Tuning a nanobody against the RelE toxin of the Qin prophage

The target is the toxin of the bacterial RelE-RelB toxin-antitoxin system from the Qin prophage.

Target sequence: MTYKLSFHPKALEEWNNLDNRIKKRFKKKLAERLDNPHVPKSKLHGDLSHCYKIKLLKDGYRLVYQVNENSVTVMVVAVGQRDKSKAYEAAIKRLK

Starting nanobody: EVQLVESGGGLVQAGGSLRLSCVASGISDRYFTMAWYRQPPGNERDWVATILADGTYYADSVKGRFTVSRDNAKNTLYLQMNSLEPEDTATYYCWDNWDEIWGQGTLVTVSS

Predicted starting complex, target first:
Amino acid sequence: MTYKLSFHPKALEEWNNLDNRIKKRFKKKLAERLDNPHVPKSKLHGDLSHCYKIKLLKDGYRLVYQVNENSVTVMVVAVGQRDKSKAYEAAIKRLK
Amino acid sequence: EVQLVESGGGLVQAGGSLRLSCVASGISDRYFTMAWYRQPPGNERDWVATILADGTYYADSVKGRFTVSRDNAKNTLYLQMNSLEPEDTATYYCWDNWDEIWGQGTLVTVSS
């Protein structure tokens, strides 16, 4: 099953502000997740229970995506550097 | 390789309509983020509209007058422009966000 990629509008703004090097790293990981988006070790919980994370550990970046099985879509909900909780808080707000 | 070719521009009177097309080749239908931008003469490129897999978004200046749409079978992005004004005069560009590729542009001139 092949998933399509989409962005929440605010996540698209964050994506477009990323350094090209960081985008390239995320592009590779997102392409893999579109083939298999349900990654147990990356699953989030609580208010983000339908979401998963991608980490760029060396670069200190995080990306949160939601999987919608009805539309067969992976939607990027938040992406950013810095504070782990800011990305998760943004994702929660955008999904309400 | 990804290529985007815009067409449908031309001269039109104020109040008129045009439909622009952007034919894409080499684009995967998995990566659905595309946009229209425009560059008025002597000015910077301005965002016009974005199409995502699950929605469309517009600049305030075109909201209600312009509609972006996509035909996946033809790999074509459209911009329907209604109620055109002289301020809409610009070269219109198609943008593929994933591949970061611009088209060559199509000129729209709106006369009063």

The starting design sits with all three binding loops on the toxin (residues are numbered sequentially along each chain, not by an antibody scheme). CDR1 follows the strand around target Lys4 and Leu5, while CDR2 meets target Ser6, Phe7 and Pro9. In CDR3, Trp98 nestles among target Leu5, Trp15, Lys27 and Leu30, flanked by polar contacts from Asn97 and Glu100.

All structures and outcomes here are computed rather than measured, with each effect judged by comparing the scores of predicted interfaces. Each trial mutates the working design, meaning the best nanobody so far, and is compared with it.

Trial 1. The mutations are arginine 30 to lysine and tyrosine 57 to leucine. Arg30 touches target Thr2 and Leu34, shares a backbone hydrogen bond with Leu5 and forms a salt bridge with Asp35; Tyr57 rests on target Pro9. The variant comes out ahead in the prediction and becomes the working design. Of these contacts only the salt bridge disappears, so it seems dispensable, though the contacts do not explain the gain.

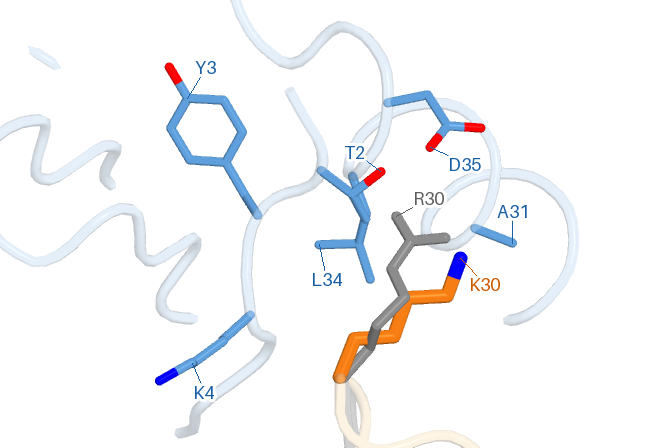
Arginine 30 to lysine, with the old side chain gray, the new one orange and target residues, including Thr2, Leu34 and Asp35, blue. Here and below, any dashes link polar atoms that lie close in one sampled model; only those that persist from model to model count as bonds in the text.

Trial 2. Tyrosine 31 to isoleucine is paired with threonine 33 to phenylalanine. Tyr31 lies against target Leu5 and Leu34, and Thr33 against target Leu12. The result is far inferior by the score. The nanobody cannot be placed reliably, so the new contacts are unknown; lost aromatic surface at 31 or crowding at 33 could be responsible.

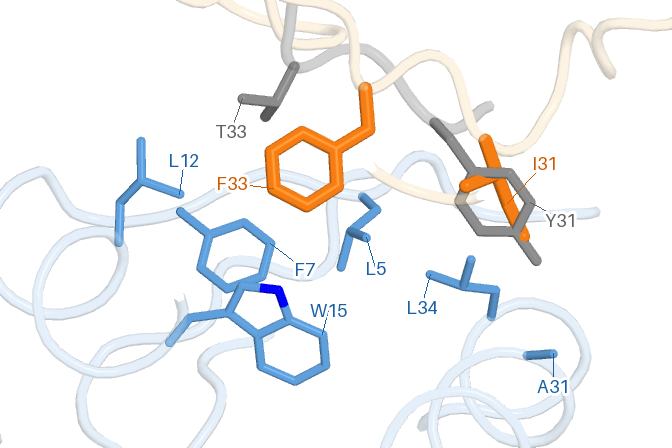
Tyrosine 31 to isoleucine and threonine 33 to phenylalanine, near target Leu5, Leu12 and Leu34.

Trial 3. Next come tyrosine 31 to tryptophan and alanine 53 to serine. Tyr31 spans target Leu5 and Leu34, while Ala53 grazes target Leu5 and Ser6. This design is expected to be a much weaker binder. Its position on the toxin is uncertain, leaving a poor fit of the larger ring as only one possibility.

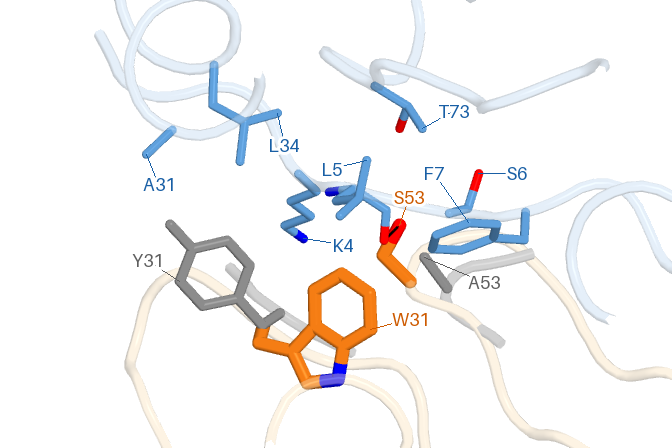
Tyrosine 31 to tryptophan and alanine 53 to serine, near target Leu5, Ser6 and Leu34.

Trial 4. Lysine 30 to asparagine accompanies asparagine 97 to histidine. The Lys30 side chain lies along target Thr2 and Leu34, and Asn97 hydrogen-bonds to target Asn16. The pair comes out far behind in the prediction. No dependable arrangement of the complex emerges to show why.

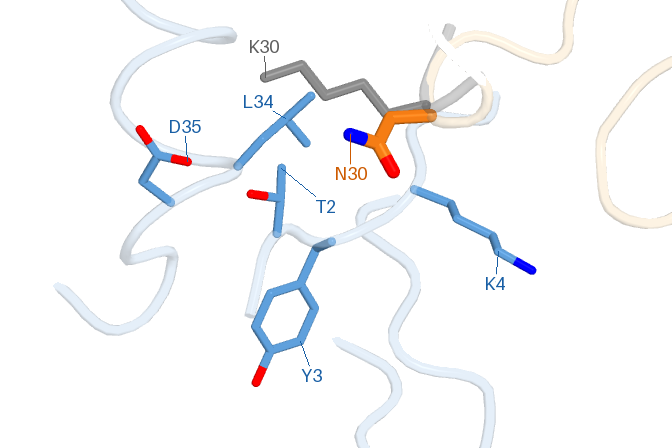
Lysine 30 to asparagine, beside target Thr2, Leu34 and Asp35.

Trial 5. Two rings are replaced, tyrosine 31 to valine and phenylalanine 32 to leucine. The first contacts target Leu5 and Leu34, the second target Lys4. By the score, the variant is far inferior. Leu32 still meets Lys4, but Val31 has no stable partner, and CDR2 contacts rearrange around target Ser6 and Pro9. Valine is probably too short to cover the two target leucines.

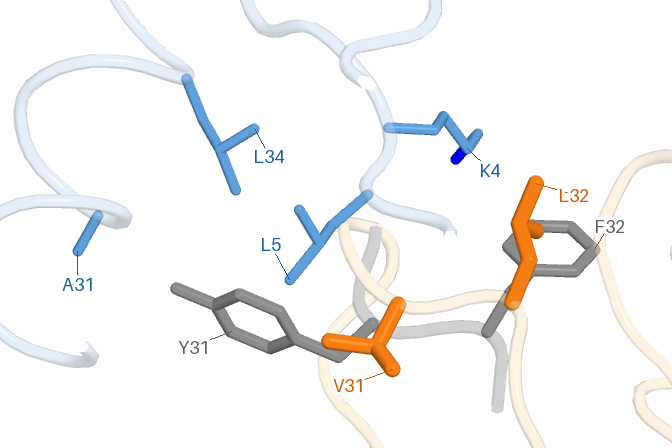
Tyrosine 31 to valine and phenylalanine 32 to leucine, with target Lys4, Leu5 and Leu34.

Trial 6. This trial takes leucine 52 to serine and asparagine 97 to leucine. Leu52 now only brushes target Ser6, Phe7 and Leu12, while Asn97 bonds to target Asn16. Much weaker binding is predicted. Ser52 stays in light contact, and Leu97 leans on target Trp15, but its side chain cannot hydrogen-bond. Binder Tyr31, Thr33 and Trp98 lose some packing while other contacts appear, suggesting an unfavorable shift in how the nanobody sits.

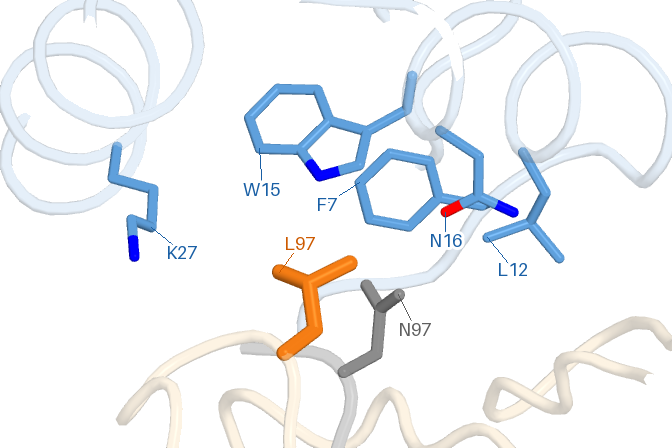
Asparagine 97 to leucine, near target Leu12, Trp15 and Asn16.

Trial 7. Phenylalanine 32 to tyrosine and asparagine 97 to histidine alter the partners of target Lys4 and Asn16, respectively. The prediction puts this variant far behind. Yet Tyr32 keeps its contact, and His97 keeps the hydrogen bond while adding packing against target Phe7, Leu12 and Trp15. The contacts leave the loss unexplained: touching more of the target does not guarantee a better design.

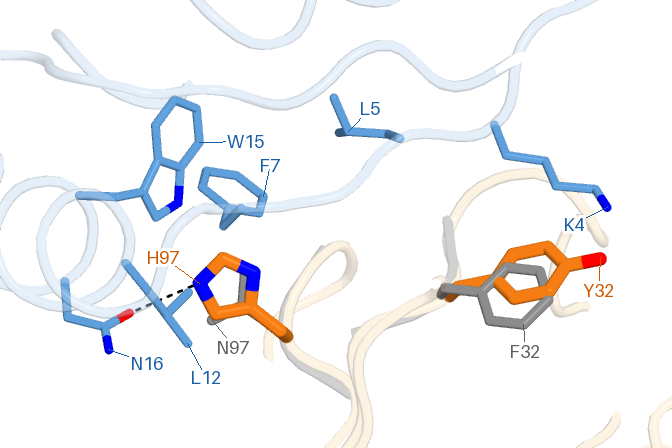
Phenylalanine 32 to tyrosine and asparagine 97 to histidine, with target Lys4, Trp15 and Asn16.

Trial 8. Alanine 53 to valine joins glutamate 100 to aspartate. Ala53 skims target Leu5 and Ser6, and Glu100 forms salt bridges with target Lys23 and Lys27. The design is inferior by the score. Val53 gains packing and a backbone hydrogen bond at Ser6, but Asp100 holds neither lysine. Aspartate has the same charge on a shorter arm, so reach probably matters.

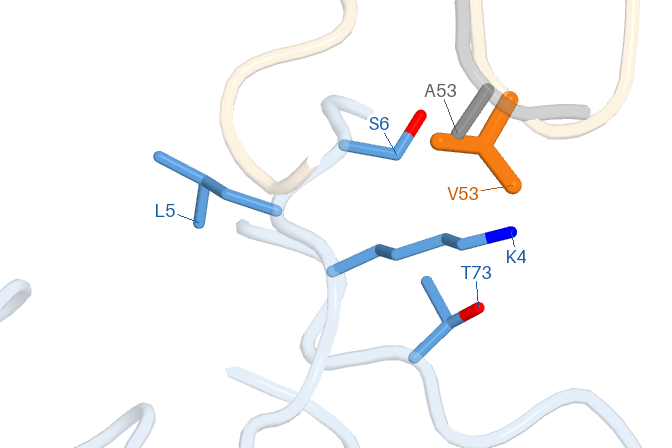
Alanine 53 to valine, beside target Leu5, Ser6 and Thr73.

Trial 9. Aspartate 54 to glycine and asparagine 97 to glycine replace side chains that hydrogen-bond to target Ser6 and Asn16, respectively. The variant is expected to be a far weaker binder. Its modelled placement is unreliable, but removing both polar groups while loosening two loops is a plausible cause.

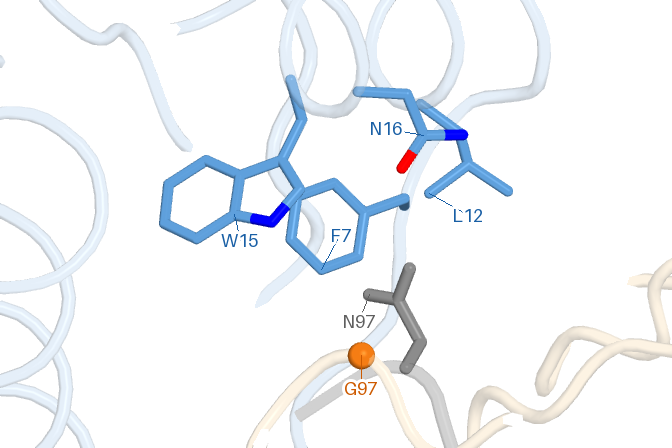
Asparagine 97 to glycine, near target Trp15 and Asn16.

Trial 10. The mutations are tyrosine 31 to aspartate, over target Leu5 and Leu34, and phenylalanine 32 to histidine, against target Lys4. Together they come out far behind in the prediction. His32 retains Lys4 and Asp31 retains Leu5, but not Leu34. In CDR3, Asn97 lets go of target Asn16 and Trp98 of target Leu30. A short, charged side chain likely suits the greasy leucine patch poorly.

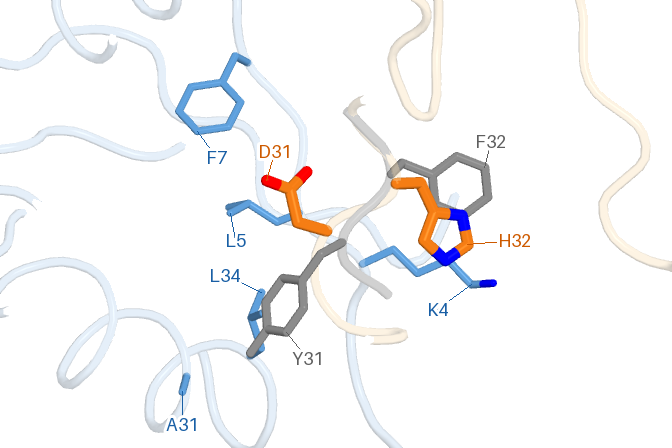
Tyrosine 31 to aspartate and phenylalanine 32 to histidine, with target Lys4, Leu5 and Leu34.

Trial 11. Lysine 30 to asparagine is combined with glutamate 100 to aspartate. Lys30 reaches target Thr2 and Leu34, and Glu100 pairs with target Lys23 and Lys27. The combination is far inferior by the score. Asn30 keeps Thr2 and the backbone bond to target Leu5 but misses Leu34, while Asp100 again finds no lasting partner. Both side chains appear too short.

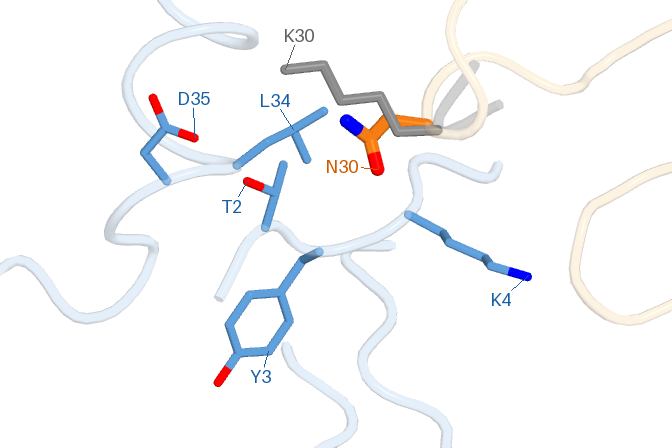
Lysine 30 to asparagine, with target Thr2, Lys4 and Leu34.

Trial 12. Here the changes are threonine 33 to glutamate and aspartate 54 to serine. Thr33 contacts target Leu12, and Asp54 bonds to target Ser6. A much weaker binder is expected. The complex is too uncertain to interpret, although a charge beside hydrophobic Leu12 could be costly.

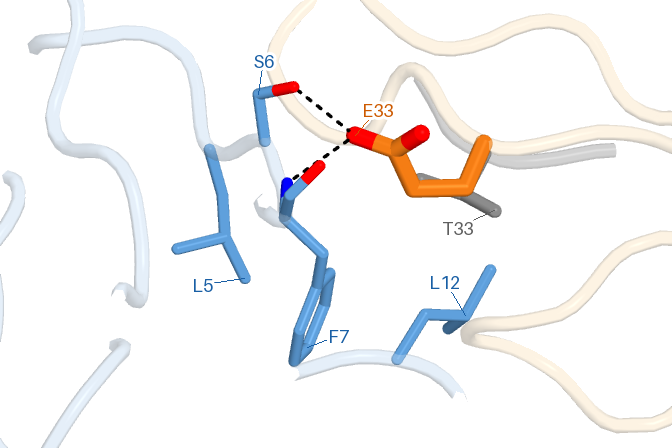
Threonine 33 to glutamate, near target Phe7 and Leu12.

Trial 13. Phenylalanine 32 to leucine, at the contact with target Lys4, comes with asparagine 97 to aspartate, at the hydrogen bond to target Asn16. The variant falls far behind in the prediction. Without a trustworthy structure the cause stays open, but aspartate adds a charge and lacks asparagine's ability to donate a side-chain hydrogen bond.

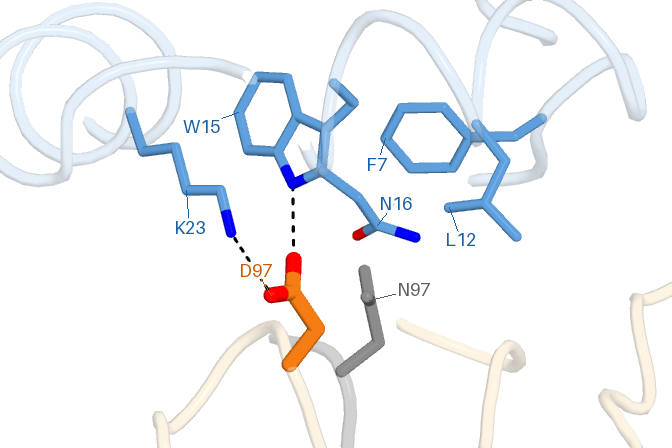
Asparagine 97 to aspartate, near target Trp15, Asn16 and Lys23.

Trial 14. Serine 28 to aspartate is paired with phenylalanine 32 to isoleucine. Ser28 has no consistent contact with the toxin, and Phe32 rests on target Lys4. This variant is superior by the score, and both mutations are carried forward. Asp28 remains unengaged and Ile32 only grazes Lys4, but binder Asp29 gains a backbone hydrogen bond to that lysine, and Trp98 regains its starting contact with target Trp15. The benefit may come indirectly from loop shape, and neither mutation can be credited alone.

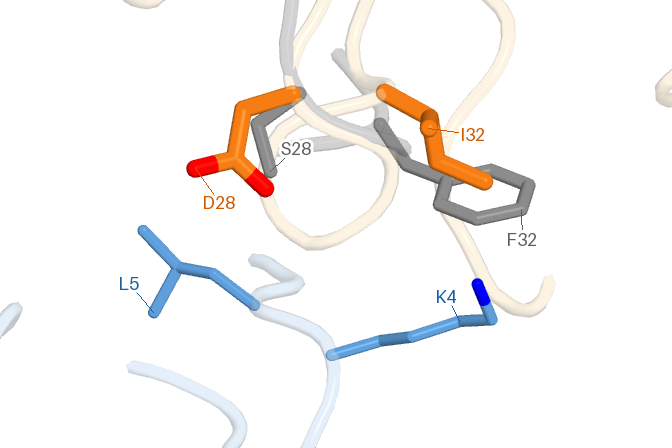
Serine 28 to aspartate and phenylalanine 32 to isoleucine, with target Lys4 and Leu5.

Trial 15. The mutations are aspartate 29 to proline and glutamate 100 to glycine. Asp29 makes the backbone bond to target Lys4, and Glu100 bridges target Lys23 and Lys27. The design is expected to bind much more weakly. Pro29 merely brushes Lys4, and Gly100 has no firm contact. Losing the salt bridges is a likely cause, though this trial cannot separate the two changes.

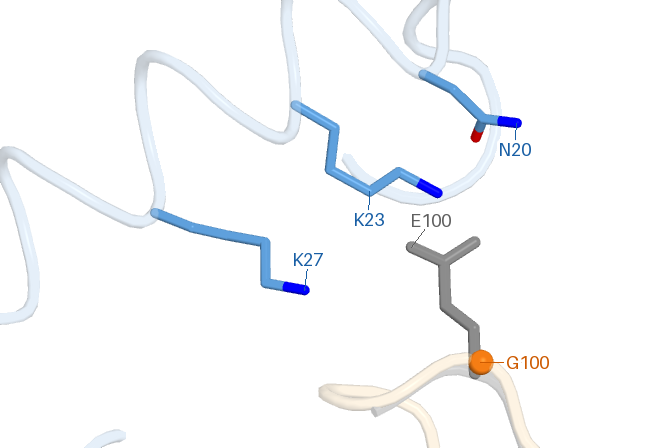
Glutamate 100 to glycine, near target Asn20, Lys23 and Lys27.

Trial 16. Tyrosine 31 to isoleucine accompanies tryptophan 98 to tyrosine. Tyr31 covers target Leu5 and Leu34; Trp98 sits among target Leu5, Trp15, Lys27 and Leu30, with a backbone hydrogen bond to Lys27. By the score, the result is far inferior. The prediction settles on no clear binding mode, perhaps because smaller side chains underfill this hydrophobic surface.

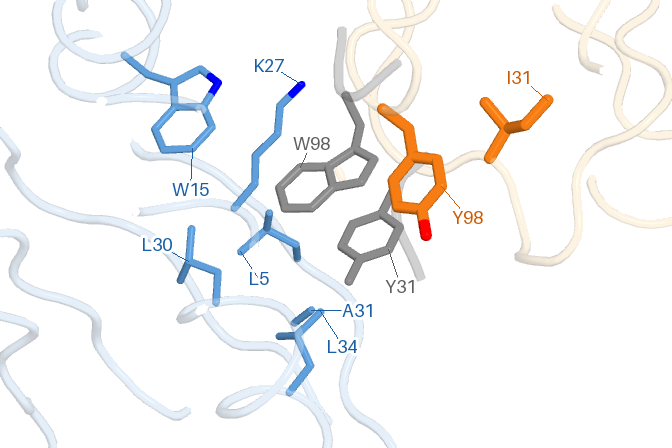
Tyrosine 31 to isoleucine and tryptophan 98 to tyrosine, overlaid on the working design's pose near target Leu5, Trp15, Lys27 and Leu34.

Trial 17. Aspartate 29 to proline returns, now with aspartate 99 to serine. Asp29 bonds to target Lys4, whereas Asp99 has no regular target partner. The variant comes out about level, and the working design is unchanged. Pro29 gives up the bond, Ser99 stays unengaged, and Ile32 settles against Lys4. A backbone bond from Ala53 to target Ser6 replaces the bond from Asp54. Proline thus seems tolerated at 29, pointing to Gly100 as the problem in trial 15.

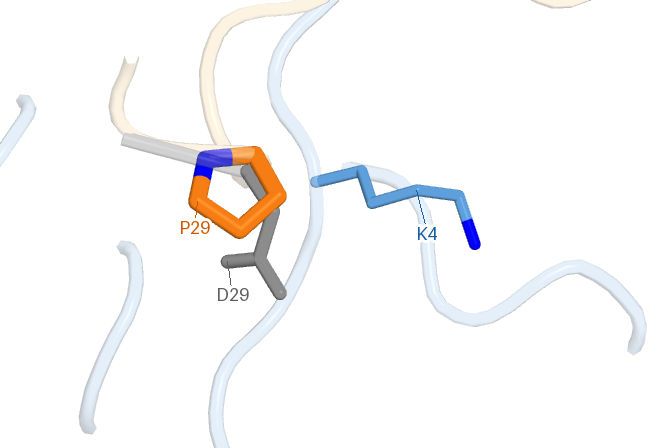
Aspartate 29 to proline, beside target Lys4.

Trial 18. Threonine 50 to isoleucine and alanine 53 to valine enlarge two lightly engaged residues, the first near target Leu12 and the second near target Lys4, Leu5 and Ser6. The variant comes out behind in the prediction. Ile50 stays marginal and Val53 presses on Ser6, but Asp29 loses its bond to target Lys4 and Glu100 its salt bridge to target Lys27. The added bulk may nudge the other loops out of position.

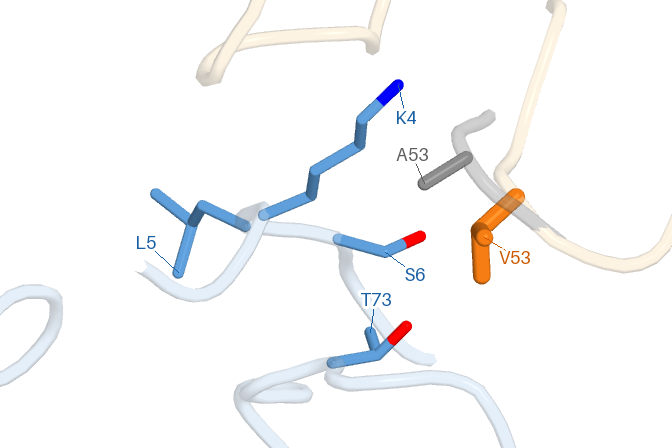
Alanine 53 to valine, with target Lys4, Leu5 and Ser6.

Trial 19. Aspartate 29 to proline is combined with isoleucine 32 to proline. Both positions face target Lys4, Asp29 with a backbone hydrogen bond and Ile32 with a glancing contact. This variant is expected to be a stronger binder and becomes the working design. Pro29 only skims Lys4, while Pro32 sits against it. Prolines restrict the backbone and may hold CDR1 in a suitable shape. Trial 17 hints that Pro32 matters more, but it is never tested alone.

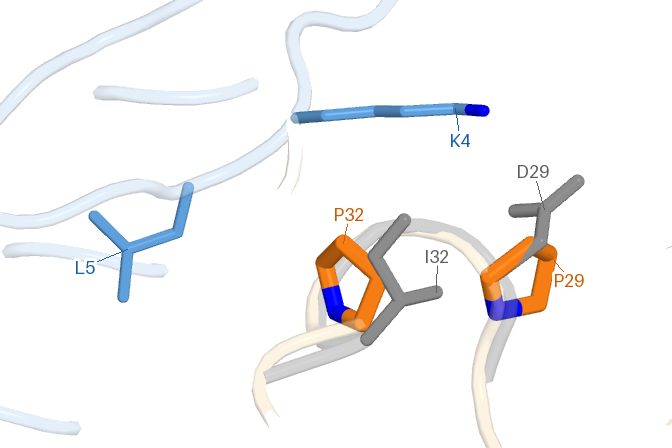
Aspartate 29 to proline and isoleucine 32 to proline, with target Lys4 and Leu5.

The design from trial 19 is the best overall and comes out far ahead of the start, with a confidently predicted interface. It carries serine 28 to aspartate, aspartate 29 to proline, arginine 30 to lysine, phenylalanine 32 to proline and tyrosine 57 to leucine.

Final nanobody: EVQLVESGGGLVQAGGSLRLSCVASGIDPKYPTMAWYRQPPGNERDWVATILADGTLYADSVKGRFTVSRDNAKNTLYLQMNSLEPEDTATYYCWDNWDEIWGQGTLVTVSS

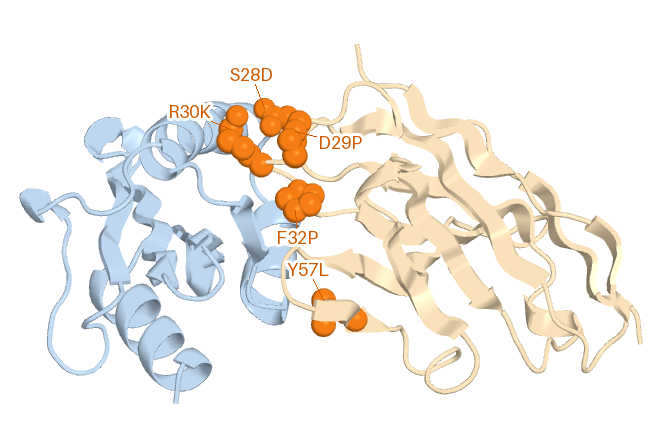
The whole final complex, with the target pale blue, the nanobody pale orange and side chains that differ from the start as orange spheres.

Against this toxin, the predictions favor an aromatic center with well-matched polar contacts around it. Binder Tyr31 and Trp98 cover the hydrophobic surface of target Leu5, Trp15, Leu30 and Leu34. Position 30 suits a long side chain such as lysine, which reaches target Thr2 and Leu34 while its backbone pairs with Leu5. The favored polar partners are a small neutral amide at 97 for target Asn16 and a full-length glutamate at 100 for target Lys23 and Lys27. In CDR2, Asp54 bonds to target Ser6, and leucine at 57 suffices to cover target Pro9.

The predicted room for improvement lies mostly in CDR1 around an unchanged Tyr31, where the best design has prolines at 29 and 32, the latter against target Lys4. Because the mutations come in pairs, individual preferences remain inferences. Still, the predictions argue against replacing Tyr31, Asn97 or Trp98, shortening the side chains at 30 or 100 below lysine and glutamate, putting bulk or charge at 33, and enlarging Ala53.